A tryptophan on a helix of the target, the sulfurtransferase complex subunit TusB from a Xanthomonadales bacterium, lay at the centre of the site covered by a 64-residue minibinder.

Target sequence: MSALHHVSVGPTAREHWAQLELALGEGDVLVLLDGATADLAAIAAWKRSLALELRCVIPQIALLAGLAVPPAIEVIDDRHWWRLIASHEILLEWN

Starting binder: QRSRIYYAAKVIKAIGYEGFNEEEVARALRAIFEAEGVDVSEEEIREIAREMVREMREVRAELQ

Predicted starting complex, target first:
Amino acid sequence: MSALHHVSVGPTAREHWAQLELALGEGDVLVLLDGATADLAAIAAWKRSLALELRCVIPQIALLAGLAVPPAIEVIDDRHWWRLIASHEILLEWN
Amino acid sequence: QRSRIYYAAKVIKAIGYEGFNEEEVARALRAIFEAEGVDVSEEEIREIAREMVREMREVRAELQ
């Protein structure tokens, strides 16, 4: 039903992000990794501009020390990450 | 190095949940690590596969 997206590139990767936007559905979960963690404020603003209900999450282990996490982005631990993977039939990657 | 949880998602995407056992997961991991140039021993691959299967089974049981 909803999809889980592992997103490793930020909005400056225009082509990947344009494809991501076309693939989004209501209730999808975006797991922010690597390059996607460089500007969480930009991701939060982008999320607010959408008409879709999305969950944006960042694994604790992907979070850079001292980085502020906007309210629109949830920090998740390893167990929660396992549960998200196990509860979604559709798994997508954006590298 | 990417998290083992990230790699679990790649394996599930490749082989699905119905084929998610130690032997099939190890085979998929070997292919993934080989393609990414990650140098991991056969013993370590088997250990990672065992852990992935155990974790996924536990989590799926909790979600019922």

Binder helices 1 and 3 both met this tryptophan, W82, and helix 1 also reached the target strand carrying L91 to E93. All structures and binding changes were computed predictions, not measurements. Each trial mutated the parent sequence, the best binder up to that point.

## Trial 1: I5P/K13R

In binder helix 1, I5 lay against target D78, W81 and W82, while K13 grazed L91 to E93. The pair was predicted to benefit binding and became the parent sequence. P5 kept the same neighbours. R13 hydrogen-bonded to the target's L91 backbone and formed a salt bridge with E93, a plausible but unisolated source of the gain.

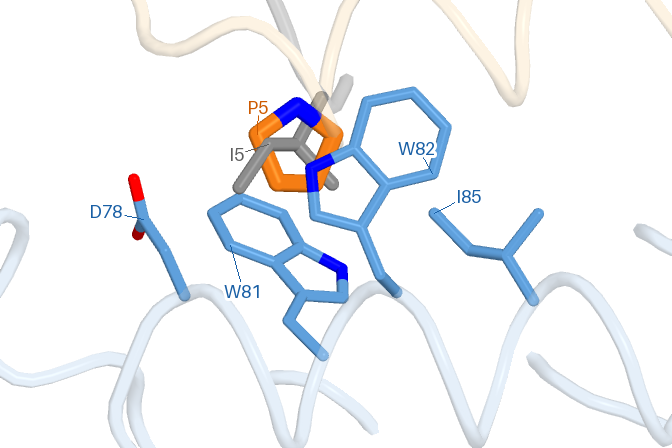
I5P near target D78, W81, W82 and I85, with the old side chain gray, the new one orange and target residues blue. In every panel, a dashed line is a polar contact in that particular model; the discussion ignores those that don't recur across predictions.

## Trial 2: M52Q/E55K

In helix 3, both residues touched target W82, and E55 paired with R79. The predicted consequence was a large loss of binding. No reliable pose emerged, but glutamine probably suited the indole ring poorly, and lysine may have repelled R79.

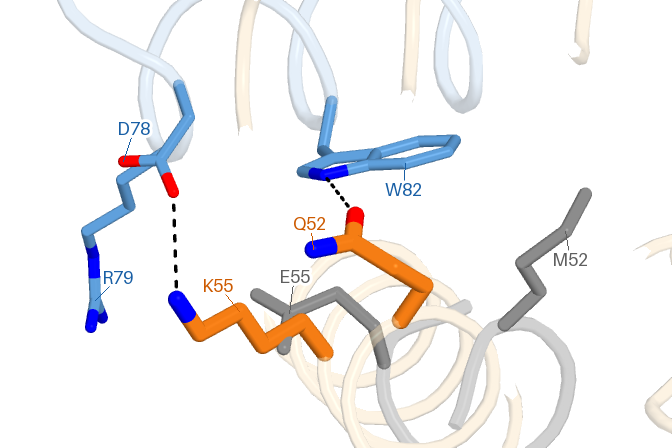
M52Q/E55K near target D78, R79 and W82.

## Trial 3: M56K/L63F

Along helix 3, M56 contacted target W82 and A86, and L63 covered A86 and S87. With these mutations, the binder fell far below the parent sequence in predicted binding. K56 lost A86, F63 kept its neighbours, and binder Y17 lost its hydrogen bonds to the target backbone. Added charge near W82 or added bulk at 63 could have been responsible.

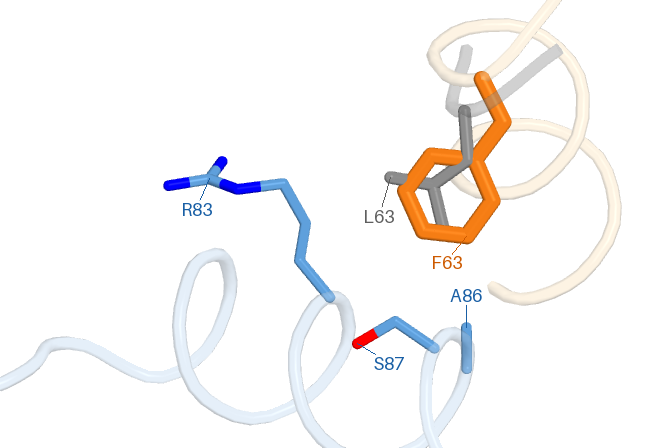
L63F near target R83, A86 and S87.

## Trial 4: P5L/K10N

P5 rested on target D78, W81 and W82, and K10 formed a salt bridge with E93. The variant was predicted to bind much less tightly. L5 additionally reached target I85, but N10 hardly met E93, suggesting that the lost charge pair mattered.

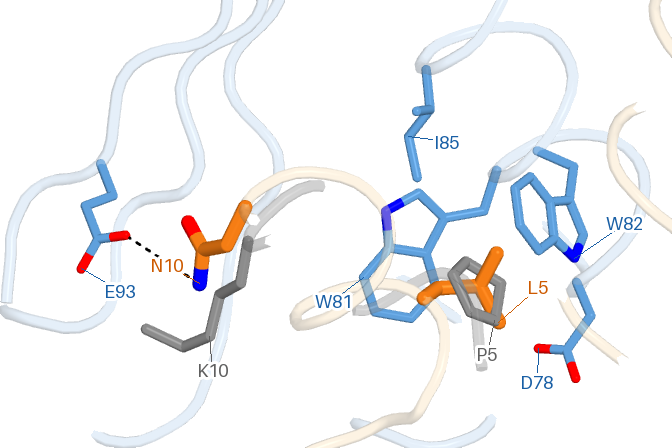
P5L/K10N near target D78, W81, W82, I85 and E93.

## Trial 5: Y17H/M52L

Binder loop residue Y17 hydrogen-bonded to the backbone of target I85 and H88, and M52 touched W82. The modelled result was improved binding, and this variant became the parent sequence. H17 kept the H88 bond and settled against A86 and E89, while L52 stayed on W82. The smaller ring may have fitted the target loop better, although leucine could also have contributed.

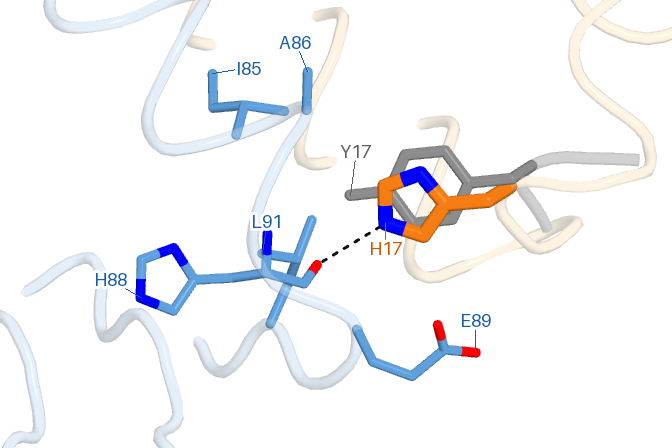
Y17H near target I85, A86, H88, E89 and L91.

## Trial 6: R13F/E62Y

R13 engaged the target's L91 backbone and E93, while E62 in helix 3 paired with R79 and R83. Neither variant nor parent sequence was clearly the better predicted binder, so the parent stayed. F13 covered target H6 and L91 to E93, and Y62 leaned on R83. Aromatic packing may have offset the lost salt bridges.

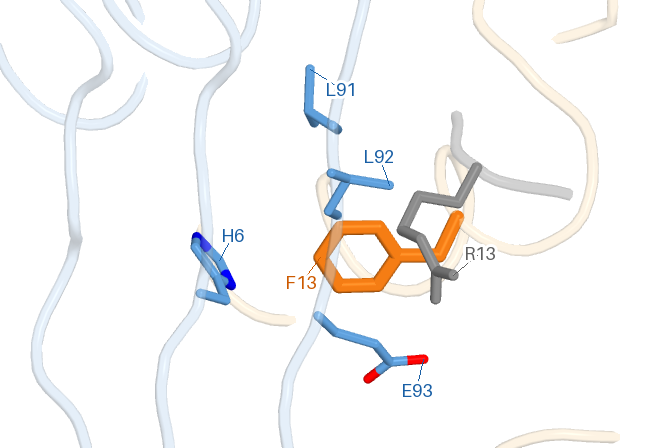
R13F near target H6, L91, L92 and E93.

## Trial 7: E24A/D39E

Neither E24 in helix 2 nor loop residue D39 made a lasting target contact. The mutations were neutral for predicted binding and were not kept. Both replacements also stayed clear of the interface, which probably explained the result.

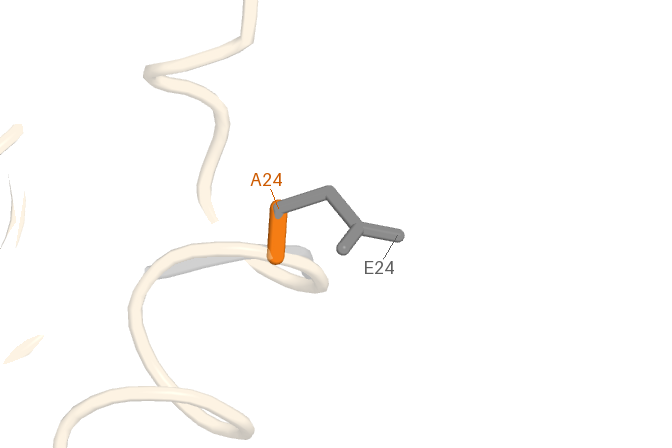
E24A, with no target residue near enough to draw.

## Trial 8: A9R/L63N

A9 in helix 1 sat against target I85, and L63 against A86 and S87. A large predicted loss followed. R9 paired with target E93, but binder K10 lost that salt bridge and Y6 left target L33 and W81. N63 only brushed R83. Crowding at 9 and lost hydrophobic cover at 63 were both plausible causes.

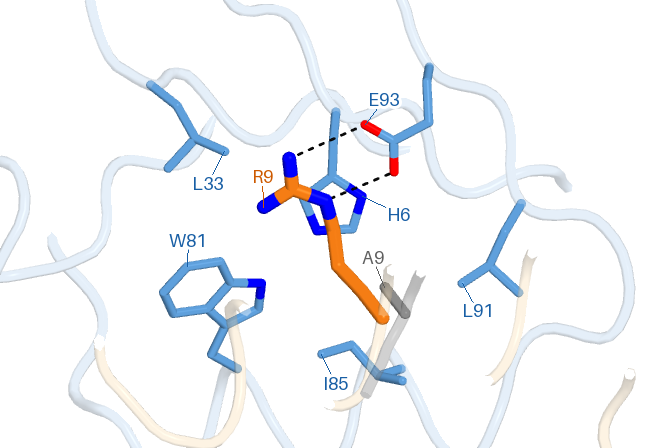
A9R near target H6, L33, W81, I85, L91 and E93.

## Trial 9: K10G/R13E

Both original residues formed salt bridges with target E93. The variant underperformed the parent sequence in predicted binding. G10 scarcely reached E93, and E13 placed a negative charge beside it, probably turning attraction into repulsion.

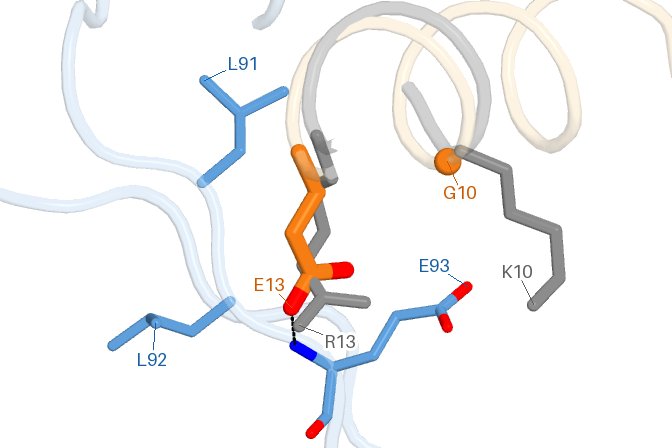
K10G/R13E near target L91, L92 and E93.

## Trial 10: Q1E/E55M

Terminal Q1 had no stable target contact, whereas E55 touched W82 and paired with R79. The variant was predicted to bind about as tightly and was set aside. E1 met target L33 and the like-charged D34. M55 stayed on W82, while binder E58 paired with R79, possibly compensating for the missing glutamate.

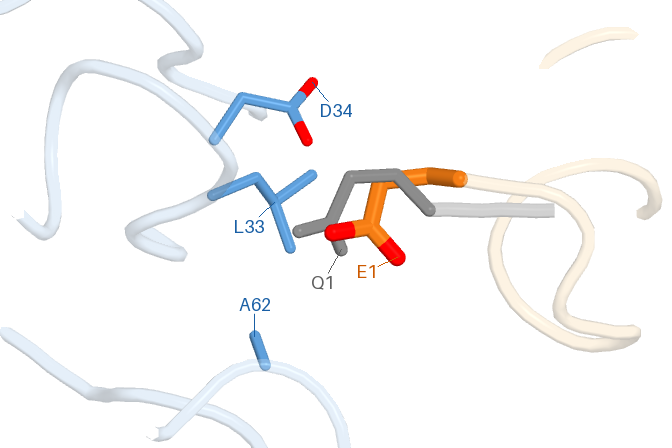
Q1E near target L33, D34 and A62.

## Trial 11: I12V/M56H

I12 in helix 1 touched target L91, and M56 lay on W82 and A86. Predicted binding was essentially unchanged, and the parent sequence stayed. V12 still reached L91, while H56 only skimmed W82, suggesting that close packing at 56 was dispensable.

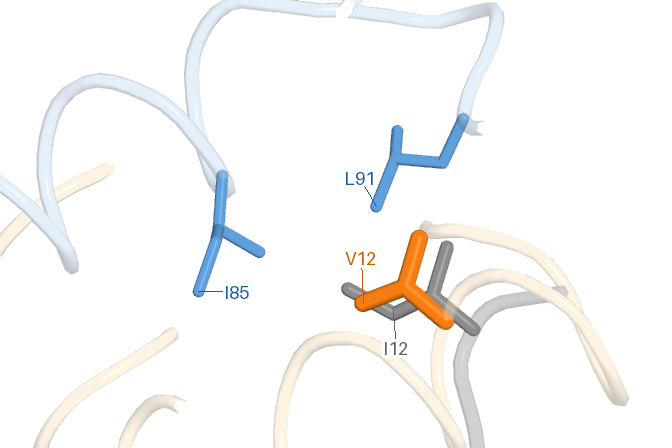
I12V near target I85 and L91.

## Trial 12: P5A/R13Q

P5 contacted target D78, W81 and W82, and R13 bonded to the L91 backbone and E93. Of the two sequences, the parent was the better predicted binder. A5 lost D78, and Q13 kept only packing against L91 and L92. Glutamine apparently supplied neither arginine's charge nor phenylalanine's broad surface, though alanine may have shared the cost.

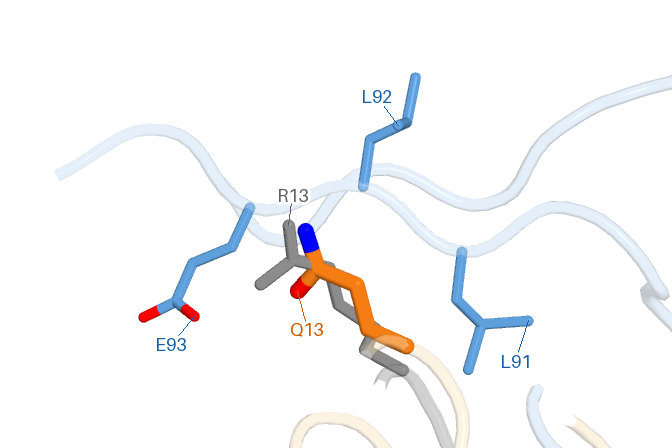
R13Q near target L91, L92 and E93.

## Trial 13: E55A/L63W

E55 met target R79 and W82, and L63 covered A86 and S87. The pair was strongly detrimental to predicted binding. A55 lost the salt bridge, and W63 moved onto R83. Because E55M had been tolerated, the bulky tryptophan was the likelier cause, although alanine's small size may have counted too.

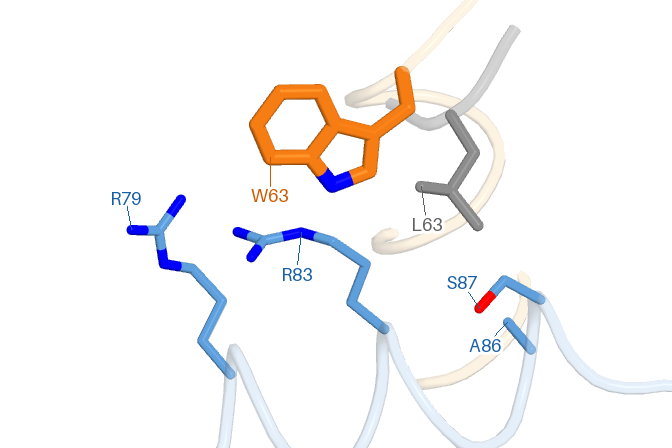
L63W near target R79, R83, A86 and S87.

## Trial 14: L52I/L63I

L52 rested on target W82, and L63 on A86 and S87. The computed consequence was weaker binding. I52 retained W82, but I63 lost S87. Isoleucine branches closer to the backbone than leucine, which may have worsened fit or helix stability at either position.

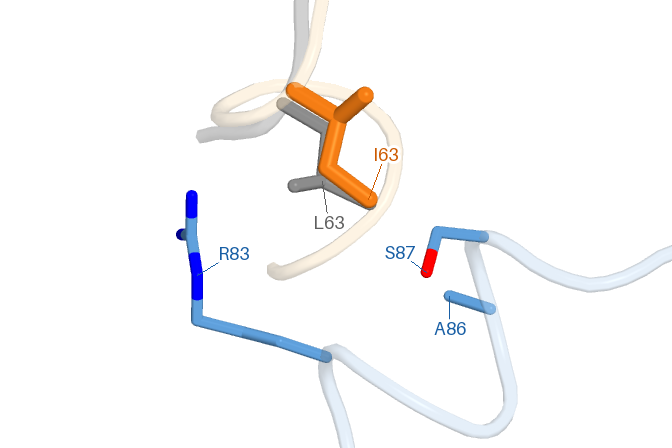
L63I near target R83, A86 and S87.

## Trial 15: P5L/L52K

Both original residues touched target W82, with P5 also on D78 and W81. The variant trailed the parent sequence by a wide margin in predicted binding and could not be placed reliably. Lysine probably suited the aromatic surface poorly, but P5L had also featured in the large loss of trial 4.

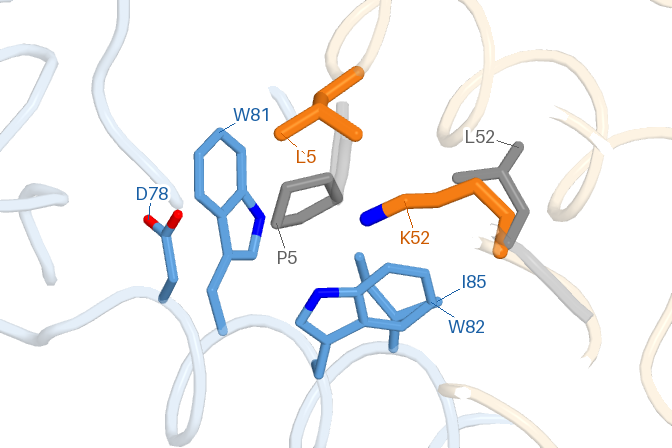
P5L/L52K near target D78, W81, W82 and I85.

## Trial 16: R13E/H17L

R13 held the target strand from L91 to E93, while H17 touched A86 and E89 and bonded to the H88 backbone. The variant was predicted to bind far less tightly. E13 faced the like-charged E93, and L17, unable to hydrogen-bond through its side chain, lost stable contact. The two effects probably compounded.

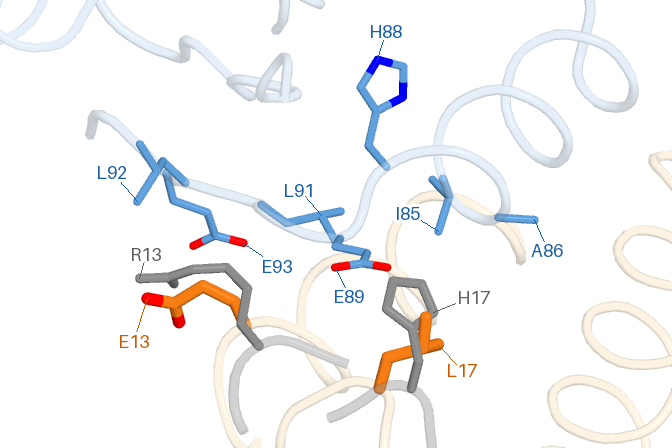
R13E/H17L near target I85, A86, H88, E89 and L91 to E93.

## Trial 17: Q1L/A8D

Q1 had no persistent target contact, and A8 in helix 1 sat against W82. The modelled result was a large loss of binding. L1 remained unengaged and D8 still touched W82, but the pose shifted and binder P5 left both target tryptophans. A carboxylate against the indole ring was the likely cause.

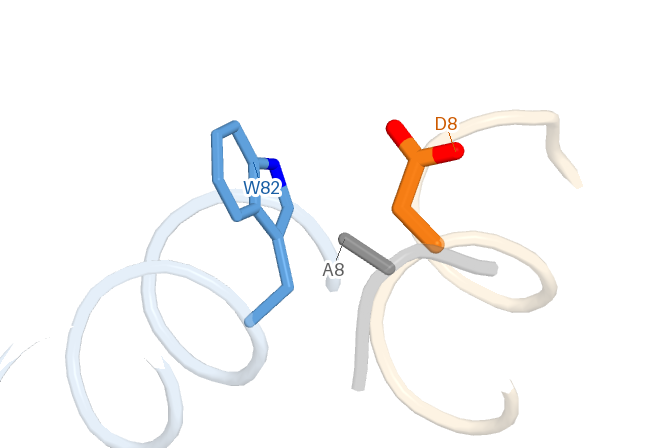
A8D near target W82.

## What the predictions favored

The best design came from trial 5, carried I5P/K13R/Y17H/M52L, and had a confidently predicted interface.

Final binder: QRSRPYYAAKVIRAIGHEGFNEEEVARALRAIFEAEGVDVSEEEIREIARELVREMREVRAELQ

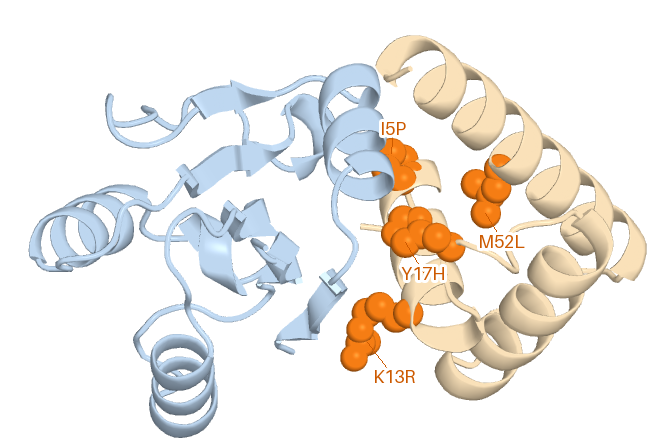
The final complex, with the target pale blue, the binder pale orange and side chains that differ from the start as orange spheres.

Since mutations came in pairs, single-position preferences remained inferences. Around target W81, W82 and I85, the predictions favored nonpolar binder residues: proline at 5, alanine at 8 and 9, and leucine at 52, with Y6 covering target L33 and W81. Leucine at 63 was preferred over target A86 and S87, as every replacement accompanied a loss.

At the target strand, the predictions favored lysine at 10 and arginine at 13 facing E93, with phenylalanine a possible alternative at 13, and isoleucine or valine at 12 against L91. Histidine at 17 offered a hydrogen bond to the target's H88 backbone. Binder glutamates at 55 and 62 complemented target R79 and R83, though each was replaceable in some context. The changes to avoid were new charges at 8, 9, 52 or 56, lysine at 55, glutamine at 52, and glutamate at 13.